Engineer: The target is the actinobacterial-type integration host factor from Corynebacterium, possibly just one domain of it: MALPTLTPGQRKAALDAAHATRTARAQIKRNLKAGTLDPAQVLCSRGDKNIGGITVVQFIAALPRYGRARAKNICTELGIDPGKHLRALGDIQAFRLAHRITPTNKEN

The starting nanobody, numbered sequentially along the chain, is: QVQLVESGGALVQPGGSLRLSCAASGFLLSGSMVRWYRQAPGKEREWVAGMYWKSNTGSYEDSVKGRFTISRDDARNTVYLQMNSLKPEDTAVYYCNVVRGRNYWGQGTQVTVSS

This is the structural model for those sequences.
Amino acid sequence: MALPTLTPGQRKAALDAAHATRTARAQIKRNLKAGTLDPAQVLCSRGDKNIGGITVVQFIAALPRYGRARAKNICTELGIDPGKHLRALGDIQAFRLAHRITPTNKEN
Amino acid sequence: QVQLVESGGALVQPGGSLRLSCAASGFLLSGSMVRWYRQAPGKEREWVAGMYWKSNTGSYEDSVKGRFTISRDDARNTVYLQMNSLKPEDTAVYYCNVVRGRNYWGQGTQVTVSS
Repeated sequence: MALPTLTPGQRKAALDAAHATRTARAQIKRNLKAGTLDPAQVLCSRGDKNIGGITVVQFIAALPRYGRARAKNICTELGIDPGKHLRALGDIQAFRLAHRITPTNKEN
Repeated sequence: QVQLVESGGALVQPGGSLRLSCAASGFLLSGSMVRWYRQAPGKEREWVAGMYWKSNTGSYEDSVKGRFTISRDDARNTVYLQMNSLKPEDTAVYYCNVVRGRNYWGQGTQVTVSS
């Protein structure tokens, strides 16, 4: 059972892809903090490679006026492991999270 | 111009069924979170059901679970609430809510369950 080893070019491409993913996730979190990216739309797209690797606690803590402590409390309230990746959220969990972070009686 | 229009509310007897519709115009519902709320006289507006537009599965408030089903029709840009086994406590004005950067609300449709 001999698996082919990656060529030097294949190894470089894999490393470049990993760096790009980490950079894209950092940008997503910055945009959530800045309020320029809609959190409900991010959850809707949680299957995306760049979005799906963010953890639930990281996602909530990136939102404006949310800290890590508040994020953990929300995870407890919803019965969601704070270390779970967004891509692993089922449709019901994703809805419940989006619903919890989207108030109904605010203007705008 | 964005609009949400609910319809389908009626007077029905206990145990009856109704299907509410929420038709959207001015934007596509794709990717939006959709919620149904209701407000009985003298009470606060309460959440009933919701889903993401792309979801196959709805989420429900405990008292309606198993009786109500949220669904969608992409061709008509419409979301539905099928309400079965209706009880007098389901009497309320039902509102459609869509979240897309902000909250959008319809005008409401009256459901009355009475013998």

Analyst: All structures and binding changes here are computed predictions, and none is confirmed by measurement.

Engineer: Take V34A/G50P/S59G in the nanobody. V34 in CDR1 and G50 in CDR2 only graze the target's F95, while S59 in CDR2 packs against it. Does this improve, impair or maintain binding?

Analyst: It likely impairs it severely, so the starting design remains the parent, our best so far. The mutant has no reliable docked position. Proline could strain the backbone and the other substitutions could remove support near F95, but their effects can't be separated.

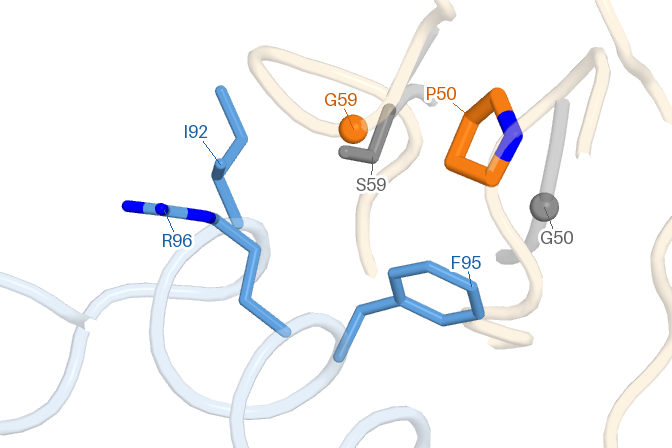
S59G and G50P overlaid on the parent's pose near target I92, F95 and R96, with old side chains gray, new ones orange and target residues blue. Each close-up shows one of several predicted models, with close polar atoms joined by dashes; some don't hold up in repeat predictions, and the text doesn't count them.

Engineer: Then G50N alone, at that glycine beside target F95. Which way does affinity move?

Analyst: Sharply downward in the prediction, again with no dependable pose. Changing G50 is enough by itself. I infer that there is little room for a side chain, or that the backbone needs glycine's freedom.

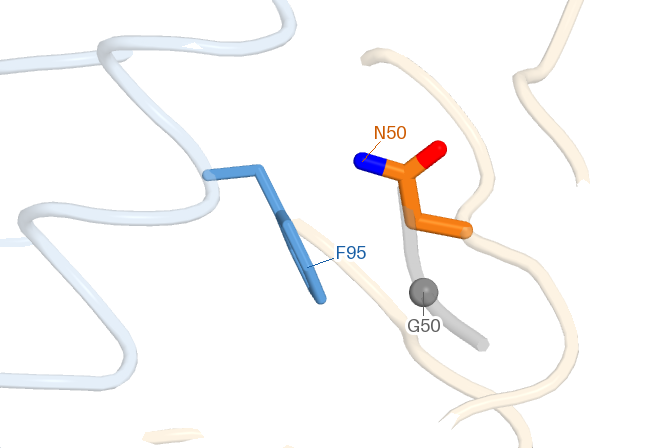
G50N beside target F95.

Engineer: CDR1's M33 packs against target F95, A98, H99 and T102. In CDR3, G101 makes a backbone hydrogen bond to target D38, and R102 brushes target N108. Is M33I/G101L/R102G an improvement?

Analyst: No, a predicted regression. The placement becomes uncertain, leaving no contacts to interpret. Branched isoleucine might fit poorly, or moving the glycine might reshape CDR3, but no single mutation can be blamed.

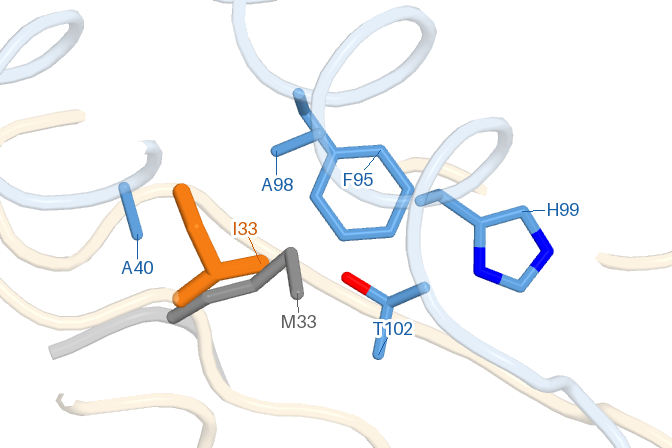
M33I with target A40, F95, A98, H99 and T102.

Engineer: Y52 in CDR2 hydrogen-bonds to the backbone of target A40 and lies against A40, L43, C44, A94, F95 and A98. Any binding penalty from Y52R?

Analyst: Yes, a large predicted penalty, and no convincing complex emerges. Those target residues form a mostly nonpolar patch across helices, where burying arginine's charge would probably be costly.

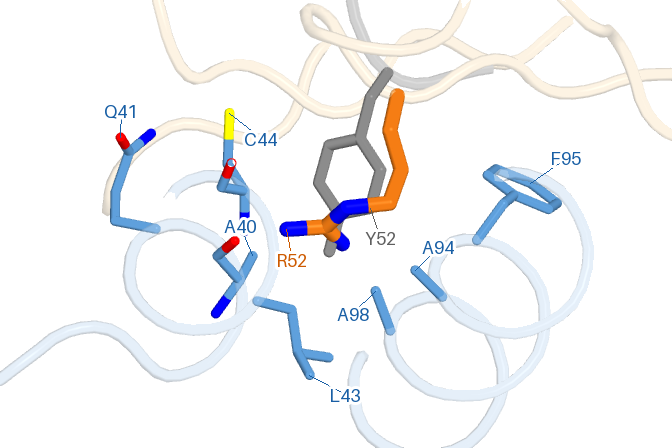
Y52R overlaid on the parent's pose among target A40, L43, C44, A94, F95 and A98.

Engineer: G50D/Y52N/R102T changes the glycine by target F95, the tyrosine on that patch and the arginine near target N108. Would I regret ordering it?

Analyst: Probably; predicted binding is much worse, and the pose is unresolved. Replacing G50 and making position 52 polar are both plausible causes, though this mutant isolates neither.

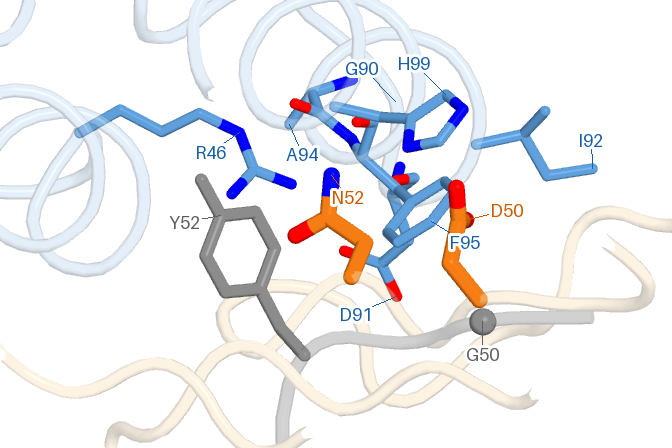
Y52N and G50D overlaid on the parent's pose near target D91, I92, A94 and F95.

Engineer: N103 in CDR3 hydrogen-bonds to the backbone of the target's P103. True or false: N103Q changes binding very little.

Analyst: False; predicted binding improves greatly, and this becomes the parent. Q103 keeps that bond, adds another to the backbone of target N105 and packs against that residue, as the nanobody's W105 now does too. Glutamine carries the same amide one carbon farther out, which probably lets it reach more of the target's loop, whose backbone offers hydrogen-bond partners.

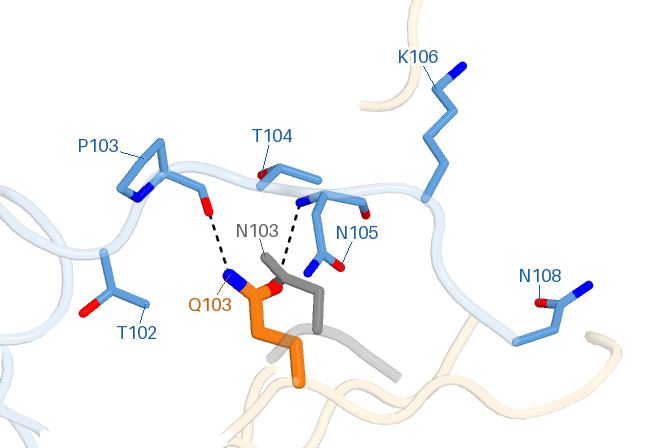
N103Q beside target P103, T104 and N105.

Engineer: V99 in CDR3 rests against target T102. What's your estimate for V99F: better, worse or unchanged?

Analyst: Likely far worse. F99 touches more of the target, reaching D38, T102 and P103, but its neighbors shift. The nanobody's R35 trades its backbone bond from target T102 to P103, Q103 packs against P103 instead of target N105, and W105 loses its packing with target T104. The ring seems to displace a well-fitted loop, so extra contact at one position needn't help overall.

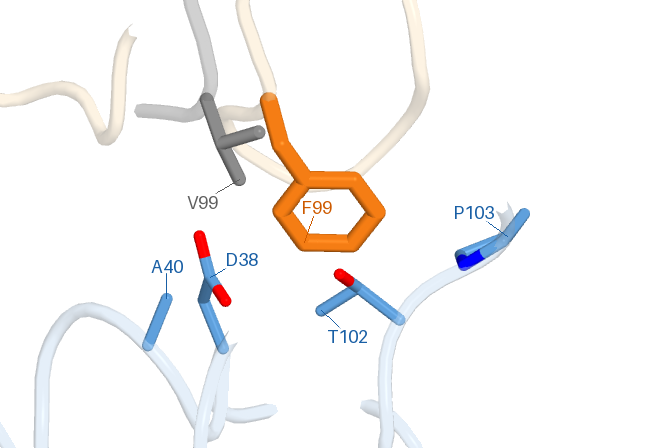
V99F with target D38, A40, T102 and P103.

Engineer: Y52L replaces the tyrosine that covers the nonpolar patch and bonds to target A40. Which direction does affinity go?

Analyst: Upward, as modelled, and it's carried forward with N103Q. L52 gives up target A40 and A98 but still packs against L43, C44, A94 and F95. The nanobody's N56 and T57 gain backbone hydrogen bonds to target D91. A smaller hydrophobic side chain may let CDR2 settle closer, and the tyrosine's hydrogen bond appears dispensable.

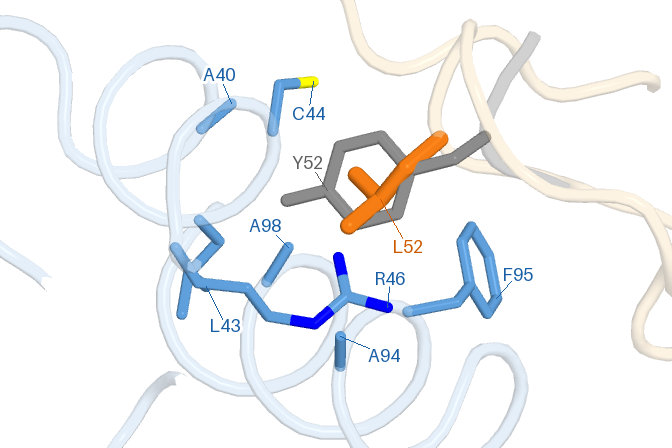
Y52L among target A40, L43, C44, A94, F95 and A98.

Engineer: M33 sits against target F95, A98, H99 and T102. In CDR2, K54 now just skims target C44, and T57 packs against target I92 besides its bond to D91. Does M33L/K54G/T57S improve on the parent?

Analyst: Yes, a predicted improvement, and all three join the parent. L33 keeps its partners except H99, G54 has no lasting contact, and S57 keeps the D91 bond while leaving I92. Elsewhere, L52 regains target A98 and Q103 packs against target T104, although framework Y37 loses a hydrogen bond to T104. The face may seat more snugly, but the contacts don't clearly explain the gain or say which mutation supplies it.

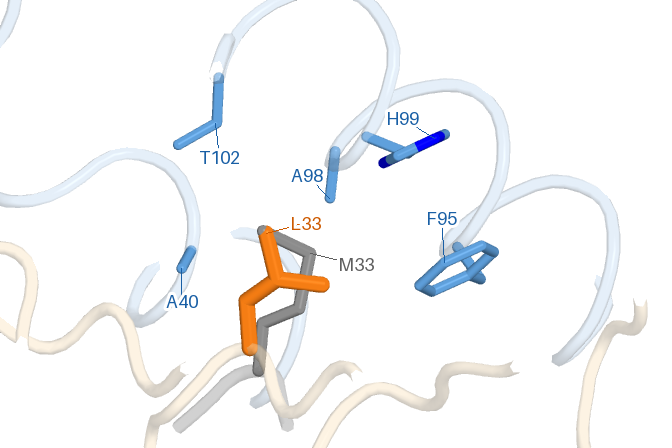
M33L with target A40, F95, A98, H99 and T102.

Engineer: S32 in CDR1 makes only glancing contact with target A40 and C44. Is there a penalty for S32H?

Analyst: Yes, the prediction shows one. H32 merely brushes target D38 and C44. The nanobody's W105 picks up packing with target N105, but G101 loses its backbone bond to D38. The bulkier ring may disturb that bond while offering little of its own.

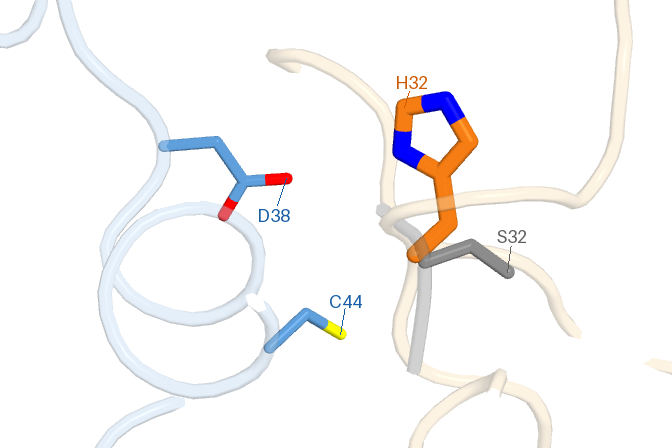
S32H near target D38 and C44.

Engineer: G31 in CDR1 shares a backbone-to-backbone hydrogen bond with target Q41. W53 in CDR2 grazes target C44, and R100 in CDR3 grazes target D38. Would I regret G31D/W53V/R100Y?

Analyst: Probably; binding is expected to weaken. D31 packs against Q41 and C44 without the backbone bond, while V53 and Y100 stay marginal. Losing that bond could matter, as could losing a positive charge near acidic D38, but the causes are entangled.

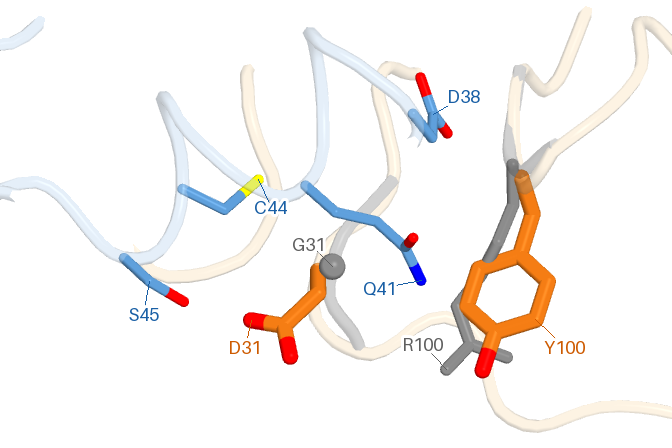
G31D and R100Y near target D38, Q41 and C44.

Engineer: L33 packs against target F95, A98 and T102. True or false: L33Y makes little difference.

Analyst: False; computed binding deteriorates. Y33 keeps F95 and A98, reaches target A40 and hydrogen-bonds to A98's backbone, but leaves T102. Meanwhile the nanobody's R35 loses its bond to T102, Y37 comes off target T104, and L52 comes off A98. Tyrosine is probably too bulky for this central spot, gaining its bond at its neighbors' expense.

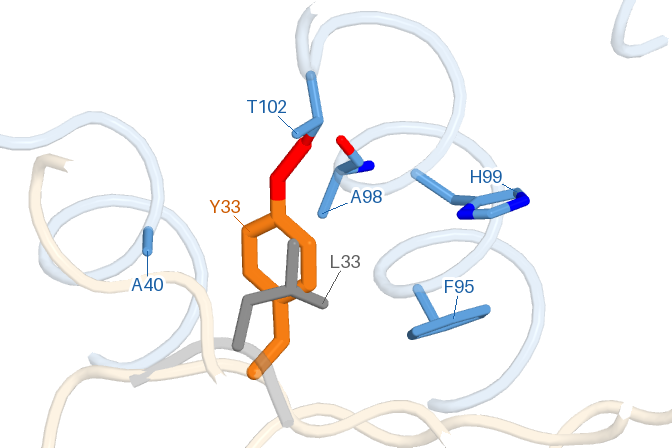
L33Y with target A40, F95, A98, H99 and T102.

Engineer: G50 still barely meets target F95. Does G50R improve, impair or maintain binding?

Analyst: It likely impairs it badly, with no trustworthy binding arrangement. Proline, asparagine, aspartate and arginine all appear in much poorer mutants, asparagine and arginine as the sole change. Such varied chemistry suggests a need for glycine's small size or flexibility rather than a charge preference.

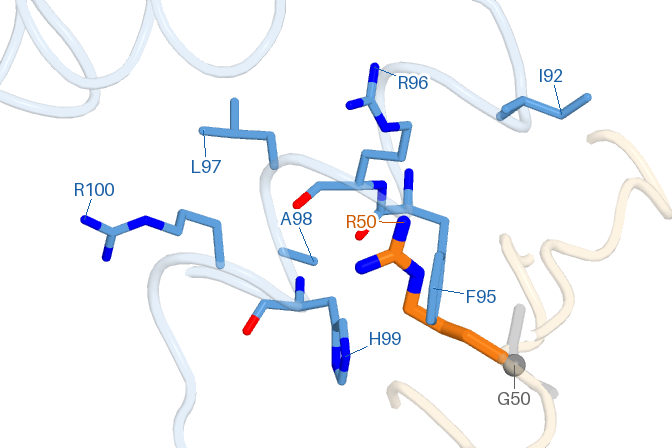
G50R overlaid on the parent's pose near target F95, R96 and H99.

Engineer: N56 in CDR2 has that backbone hydrogen bond to target D91. Where does affinity move with N56D?

Analyst: Essentially nowhere in the prediction, so the parent keeps N56. D56 retains the bond, despite placing a negative charge near D91. A backbone bond can survive a side-chain swap, and water may soften the repulsion.

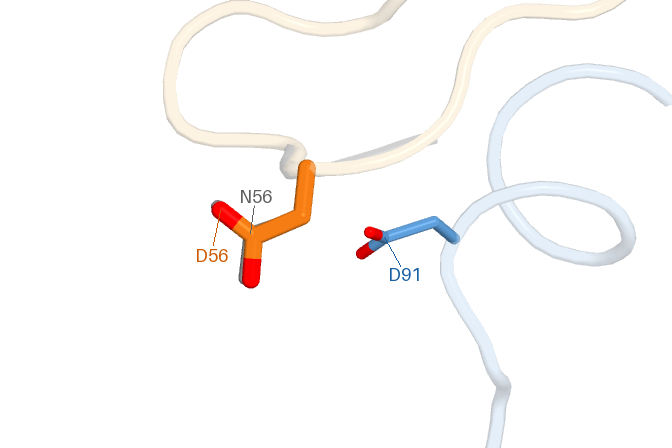
N56D beside target D91.

Engineer: R35 in CDR1 packs against target F95 and H99, and hydrogen-bonds to H99 and the backbone of T102. Is R35F an improvement?

Analyst: No, a major predicted regression, and the nanobody no longer docks with any certainty. Phenylalanine offers packing surface but no side-chain hydrogen bonds. This site probably needs arginine's combination of a long stem and a polar tip.

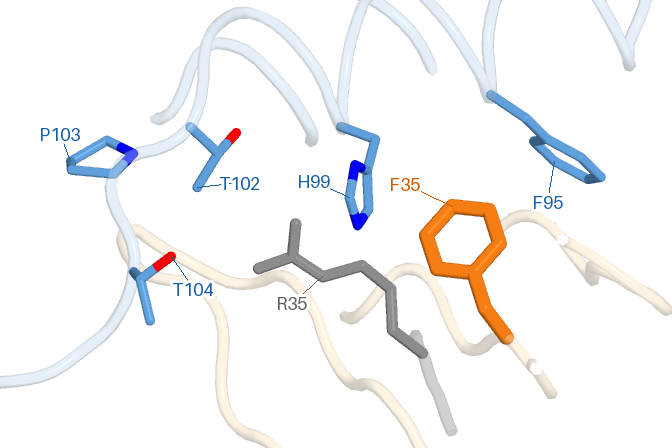
R35F with target F95, H99, T102, P103 and T104.

Engineer: L52 lies against target L43, C44, A94, F95 and A98. Any penalty from L52N?

Analyst: Yes, a predicted penalty. N52 hydrogen-bonds to A94's backbone but loses the packing. Asparagine is close to leucine in size, so polarity is the likely problem. That fits the whole position: leucine does best, tyrosine is workable, and asparagine and arginine fare poorly.

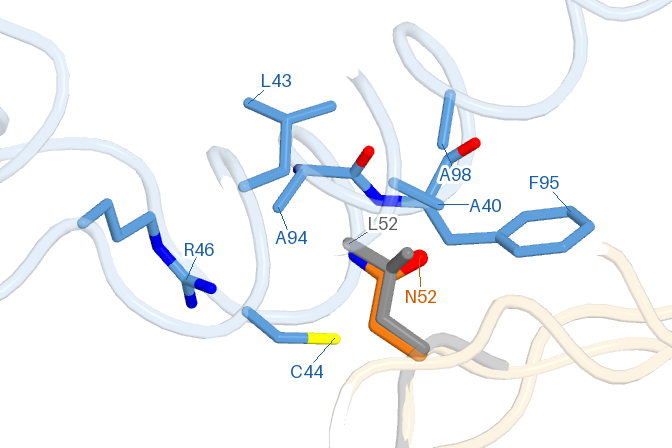
L52N among target L43, C44, A94, F95 and A98.

Engineer: Which design comes out best overall?

Analyst: The one carrying M33L/Y52L/K54G/T57S/N103Q. It has a confidently modelled interface and is predicted to bind far better than the start.

Its sequence is: QVQLVESGGALVQPGGSLRLSCAASGFLLSGSLVRWYRQAPGKEREWVAGMLWGSNSGSYEDSVKGRFTISRDDARNTVYLQMNSLKPEDTAVYYCNVVRGRQYWGQGTQVTVSS

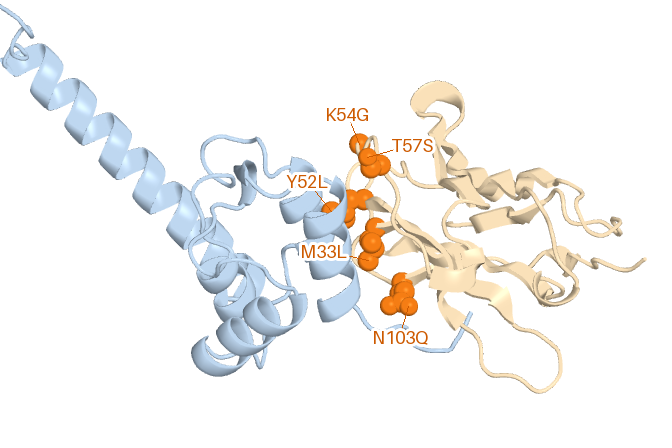
The whole final complex, with the target pale blue, the nanobody pale orange and side chains that differ from the start as orange spheres.

Engineer: So what does this target want from a binder?

Analyst: The predictions favor compact hydrophobic side chains against its helices. Leucine at nanobody position 52 covers target L43, C44, A94, F95 and A98, while L33, W47 and S59 also surround F95. Leucine suits position 33, though its benefit is never isolated.

Toward the target's T102 to N105 loop, they favor polar groups with reach: arginine at 35, bonding to H99 and the T102 backbone, and glutamine at 103, bonding to the P103 and N105 backbone. The nanobody's small V99 fits against T102, with Y37 and W105 against T104. Hydrogen bonds from the nanobody's backbone complete the interface: G31 to target Q41, G101 to D38, and N56 and S57 to D91.

They also favor keeping glycine at 50, and avoiding charged or strongly polar residues at 52 and aromatic rings at 32, 33, 35 and 99. An added contact tends not to pay when it costs the packing and hydrogen bonds around it.